Student: The target is the single-stranded DNA-binding protein from Adonisia turfae: MIFNRQQGETIMANNNTVILTGNLGQAPDVFKDKNGKPFVRLSLATTDSYKPEGSDEWQDQDTVWHTCFAYREAARYAKSFKKGERVKILGKIAYQQTETLLEGEKRFFNNATITVRTIKDARLRKKLDTAEAE

The starting nanobody, numbered sequentially along its chain, is: QVQLVESGGGLVQPRGSLRLSCAASGFTVLSKWMSWYRQAPGKEREMVSTIFPGSGNTNYSDSVKGRFTISRDNAKNTVYLHMNSLKPEDTAVYYCNAFDPPRNPWGQGTQVTVSS

Folding the sequences together gives this model.
Amino acid sequence: MIFNRQQGETIMANNNTVILTGNLGQAPDVFKDKNGKPFVRLSLATTDSYKPEGSDEWQDQDTVWHTCFAYREAARYAKSFKKGERVKILGKIAYQQTETLLEGEKRFFNNATITVRTIKDARLRKKLDTAEAE
Amino acid sequence: QVQLVESGGGLVQPRGSLRLSCAASGFTVLSKWMSWYRQAPGKEREMVSTIFPGSGNTNYSDSVKGRFTISRDNAKNTVYLHMNSLKPEDTAVYYCNAFDPPRNPWGQGTQVTVSS
């Protein structure tokens, strides 16, 4: 019924939420949708670190690369950032499976993307987090 | 090993047509954002067209919209740029690119020259 559509939208509003802090791997790319409205593609690199027990040195884990898209107001804000800048993103992750024929065999590829809800400068946050650890 | 090889460039008269090809190896063009860029002498490299992974939605710069068409053949792992109504200002080296940070592989380019 009518409530099912409204309930479905409400139930799924906050599913698959991610919070990521990292550095932009390149300048944001700007595209236009079918209606001529701009949207922005971001490449975000995240690297976690930990301090092993009994060690004075931090260890970096492998860098993870995320593909993010920003629309409407988030796009206007996102396109002002530059390569290498540190940002915090609140967004929603989604997966799309694609099928193709490669070397005569069916292959399936699963592509993860993040839709940005908010993007903020995070340079000060990294310094504060480090200072608090001391 | 990832490679992108462009072909199909050449000398053409104004209002002529060309089809550029970008043959990919080491990854599947369906899975990546594939783009054509061009660089005229003395100018910065600029995006011309992009085809989206999976869906095949397309995007064009204002300077080529309505004249150029990007397409993809997944079985041949190849991306095309169909260029119609060519103008002297379309003269450039055309490059194929995949969005695959941090590497973002590029081809070596193919020259398109539109005689005045």

Tutor: All the structures and binding effects here are computed, and only experiments could confirm them.

Student: What does T28->N + F52->K do to the binder?

Tutor: This mutant is predicted to bind more weakly than the start. The binder's T28 touches target T100 and F109, while asparagine keeps only F109. Its F52 rests against target F39, while lysine finds no lasting partner, and binder W33 and N59 lose their packing against target F31. Losing an aromatic pairing is a plausible cause, but the two mutations cannot be judged separately.

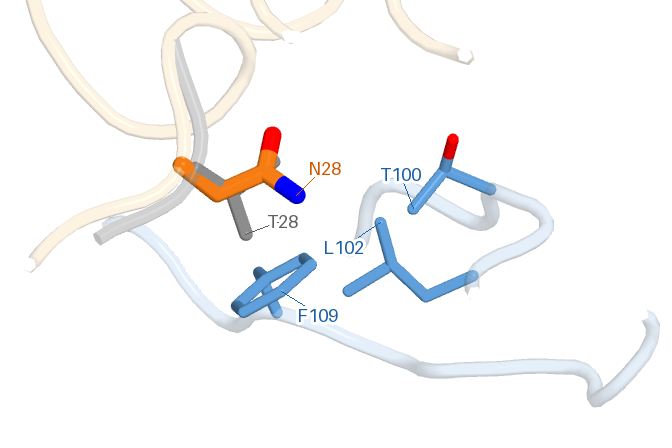
T28->N is shown with target T100, L102 and F109, the old side chain in gray, the new in orange and target residues in blue. Here and below, any dashes link polar atoms that lie close in one sampled model; the text follows the consensus of the predictions, so the two can differ.

Student: What about D100->S in CDR3?

Tutor: It comes out behind in the prediction. The binder's D100 has no consistent contact with the target, and the mutant cannot be placed reliably, so the contacts do not explain the loss.

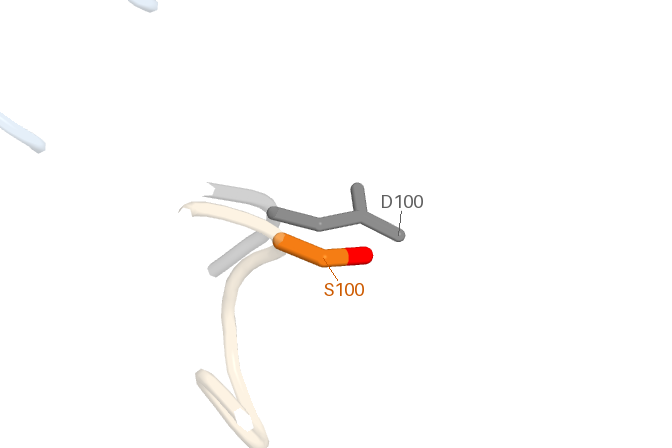
D100->S is shown with no target residue near enough to draw.

Student: And its neighbour, F99->V?

Tutor: Predicted affinity is far lower. The binder's F99 lies across target Q26, R41, S43 and T67, and with valine there is no dependable model of the complex. A short, branched side chain probably cannot cover the surface that the ring spans.

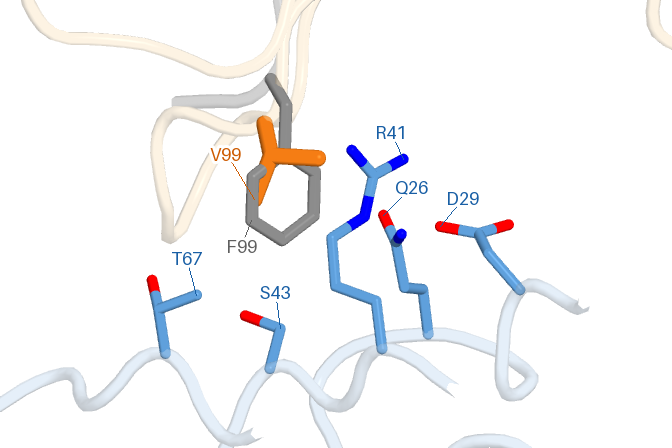
F99->V is shown with target Q26, D29, R41, S43 and T67.

Student: How does P102->I fare?

Tutor: It is predicted to bind much more weakly. The binder's P102 sits against target W65, and the mutant's placement is uncertain. Proline both fits well against aromatic rings and restricts the backbone, so isoleucine may spoil the contact, the loop's shape or both.

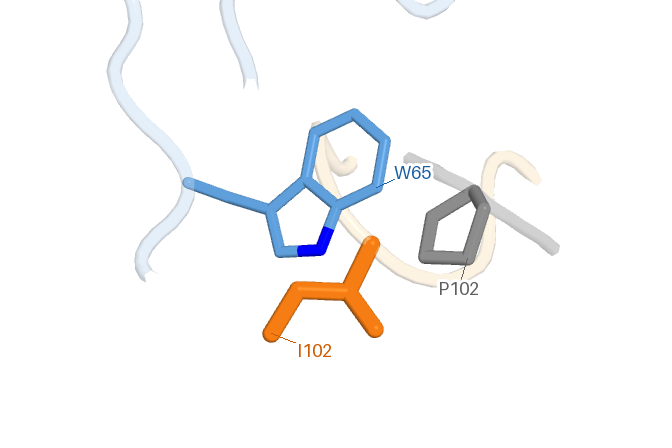
P102->I is shown with target W65.

Student: What happens with N104->D?

Tutor: It falls far behind in the prediction. The binder's N104 hydrogen-bonds to target Q26, whereas the mutant has no trustworthy bound arrangement. Aspartate is similar in size, but it is charged and its side chain cannot donate a hydrogen bond, which suggests that the neutral amide matters.

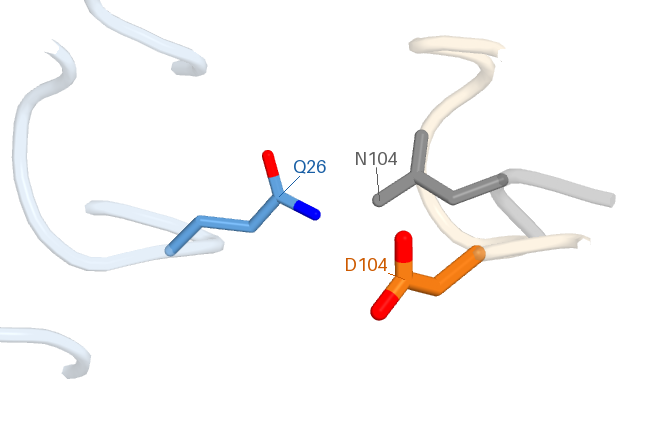
N104->D is shown with target Q26.

Student: And P101->L?

Tutor: Predicted affinity is lower. The binder's P101 nestles against target S43 and W65. The leucine mutant's contacts are too uncertain to read, but a larger side chain may be hard to fit there.

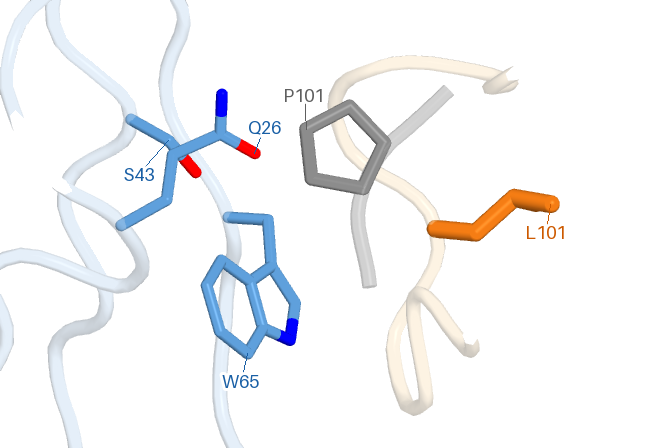
P101->L is shown with target Q26, S43 and W65.

Student: What about P101->Y at the same position?

Tutor: This mutant also comes out behind in the prediction. Tyrosine does not keep proline's contacts with target S43 and W65, and the binder shifts. Its Y37 gains hydrogen bonds to target Q26 and D29, but its N104 loses the bond to Q26 and its W33 leaves target F31. The bulky ring seems to force a rearrangement that the new bonds do not repay. The starting sequence remains the working design.

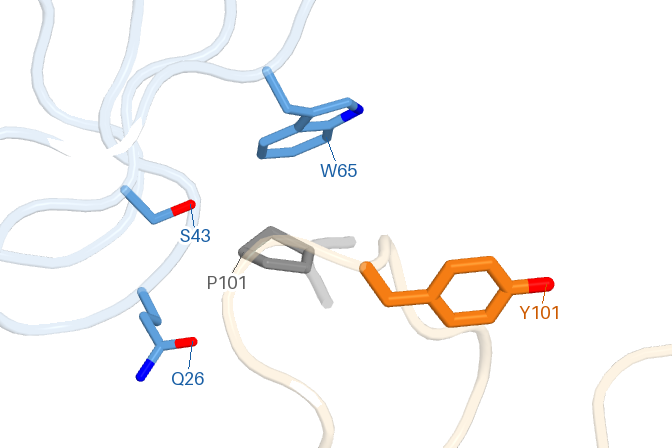
P101->Y is shown with target Q26, S43 and W65.

Student: What does S31->T + F99->W give?

Tutor: It is predicted to bind more tightly and becomes the working design. At binder position 31, threonine touches target F109 just as serine does. W99 keeps phenylalanine's contacts with target Q26, R41 and S43, adds L42 and hydrogen-bonds to T67. Meanwhile, binder W33 trades target F31 and R41 for T67. Tryptophan's broader ring and NH donor offer a plausible explanation, although neither mutation can be credited alone.

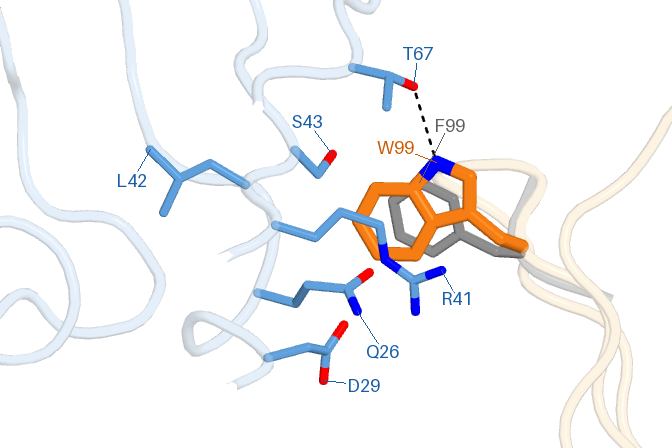
F99->W is shown with target Q26, D29, R41, L42, S43 and T67.

Student: How about N57->H in CDR2?

Tutor: Predicted affinity is higher, so H57 joins the working design. Where asparagine has no regular partner, histidine hydrogen-bonds to the backbone of target K32 and D33 and leans against D33 and K34. Its polar ring appears well suited to this stretch, where a strand turns into a loop. Binder W33 also picks up target F31, F39 and R41 while leaving T67. The gain comes despite losing binder W99's hydrogen bond to T67 and a salt bridge between binder D62 and target K32.

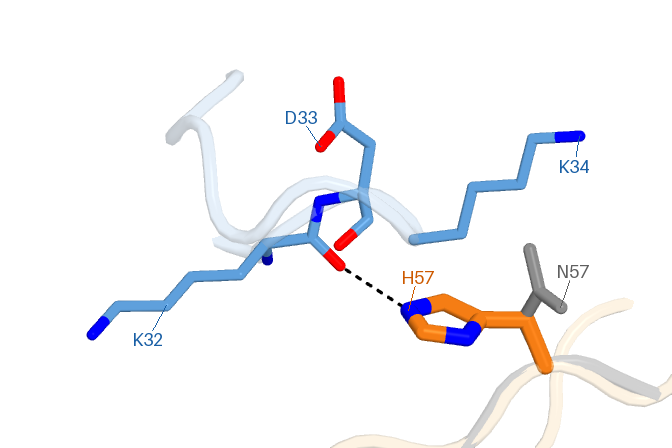
N57->H is shown with target K32, D33 and K34, the old binder overlaid on the new pose.

Student: And N59->L?

Tutor: The prediction puts it far behind the working design. The binder's N59 touches target F31 and hydrogen-bonds to the backbone of target K32. Leucine touches target F31, D33 and F39, but its side chain cannot make that bond. The binder shifts, its T50 and F52 lose target F31, and its W33 loses target R41. The binder's D62 salt bridge and W99 hydrogen bond return without making up the difference, so N59 probably helps hold CDR2 in position.

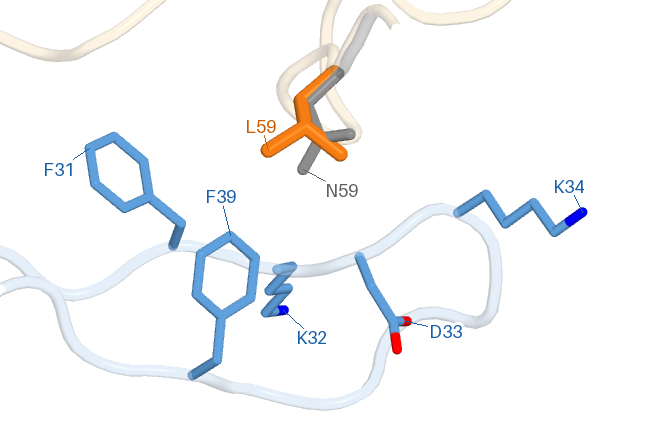
N59->L is shown with target F31, K32, D33, K34 and F39, the old binder overlaid on the new pose.

Student: What does G54->F do?

Tutor: It comes out ahead in the prediction and is carried forward. The binder's G54 makes no persistent contact, while phenylalanine reaches target T98 and F109. The ring likely helps by covering additional nonpolar surface while the existing contacts stay in place.

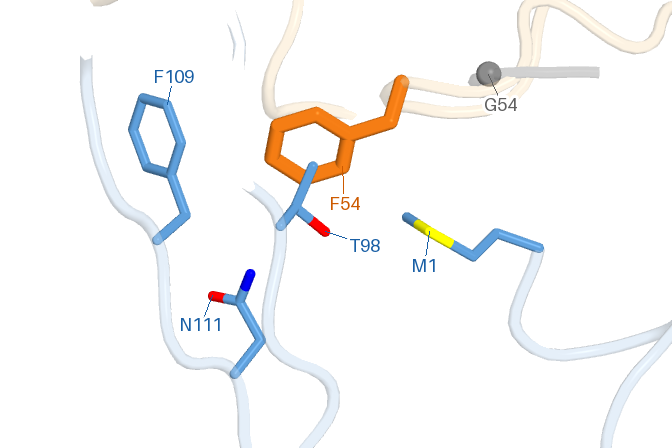
G54->F is shown with target M1, T98, F109 and N111.

Student: What about T50->L + P101->F?

Tutor: This mutant is predicted to bind far more weakly. In the working design, binder T50 meets target F31, and binder P101 meets target S43 and W65. With both enlarged, no reliable binding geometry emerges. Crowding at 101 would agree with the leucine and tyrosine results there, but T50->L may contribute too.

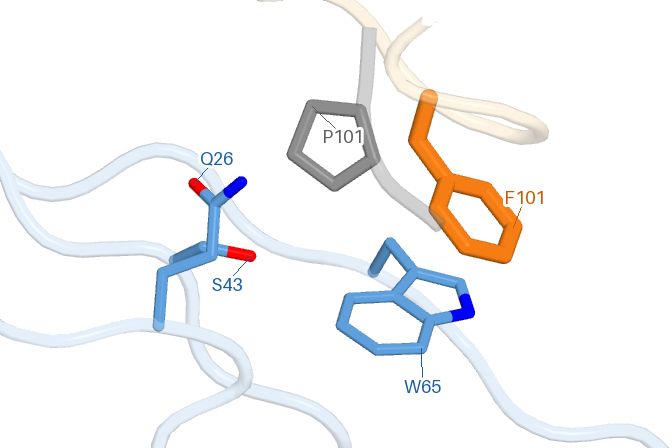
P101->F is shown with target Q26, S43 and W65, the mutant overlaid on the earlier design's pose.

Student: And P101->A?

Tutor: Predicted affinity is about the same, and the working design keeps proline. Alanine gives up the contacts with target S43 and W65, while binder M47 gains one with target D29. Proline's own contacts therefore look dispensable, and bulk is the likelier problem with the larger replacements.

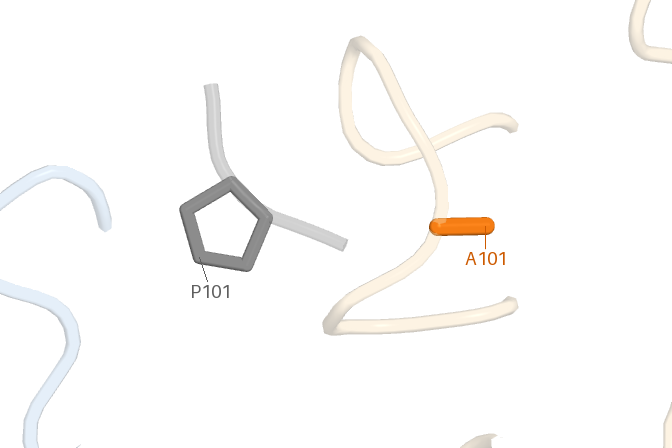
P101->A is shown with the old binder overlaid on the new pose and no target residue near enough to draw.

Student: How does G56->D fare?

Tutor: It comes out roughly level in the prediction and is not kept. Neither glycine nor aspartate at this binder position engages the target consistently, which may be why the added charge makes little difference.

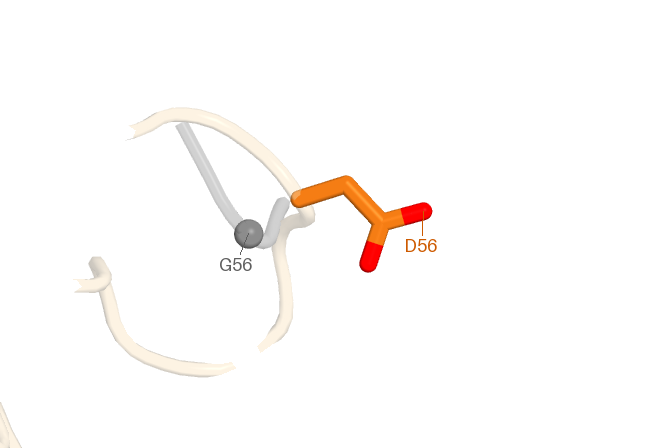
G56->D is shown with no target residue close enough to include.

Student: What happens with F52->D?

Tutor: Predicted affinity is much lower. The binder's F52 lies against target F31 and F39, and aspartate holds neither. Binder F54 also moves from target T98 and F109 to Q96 and N111, and binder W33 loses target R41. A small, charged side chain seems a poor match for this aromatic patch, in line with the earlier mutant that puts lysine there.

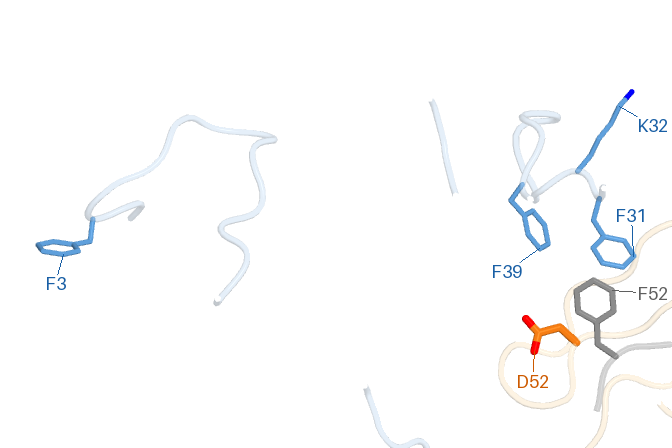
F52->D is shown with target F3, F31, K32 and F39.

Student: Which design is best overall?

Tutor: The one carrying S31->T + G54->F + N57->H + F99->W. It is predicted to bind much more tightly than the start, and its interface is modelled with confidence.

Its sequence is: QVQLVESGGGLVQPRGSLRLSCAASGFTVLTKWMSWYRQAPGKEREMVSTIFPFSGHTNYSDSVKGRFTISRDNAKNTVYLHMNSLKPEDTAVYYCNAWDPPRNPWGQGTQVTVSS

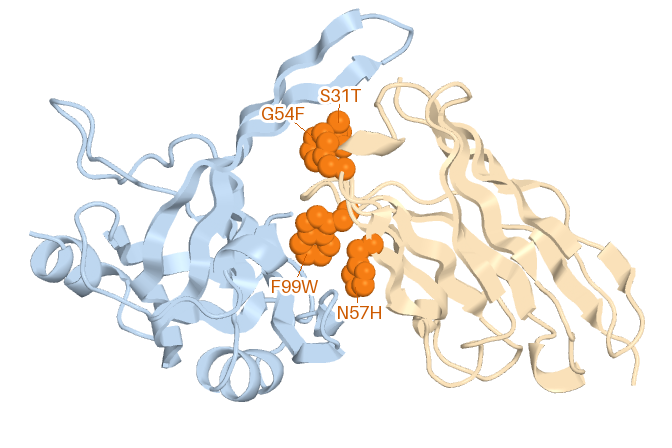
The whole final complex is shown with the target in pale blue, the binder in pale orange and the side chains that differ from the start as orange spheres.

Student: So what does this target want from a binder?

Tutor: The predictions favor aromatic side chains spread over the target's strands. Binder W99 covers target R41, L42 and S43 along with nearby Q26, binder W33 and F52 meet target F31 and F39, and binder F54 reaches target T98 and F109, with binder T31 also touching F109.

Around these rings, they favor polar side chains that make specific hydrogen bonds: binder H57 and N59 to the target backbone around K32, and binder N104 to target Q26. In CDR3, they also favor proline at 102 against target W65, a compact residue such as proline or alanine at 101, and aspartate over serine at 100, though its role is unclear.

The changes to avoid in the binder, as predicted, are shrinking 99, adding bulk at 101, putting a charge in place of F52 or N104, and trading N59's hydrogen bond for hydrophobic contact.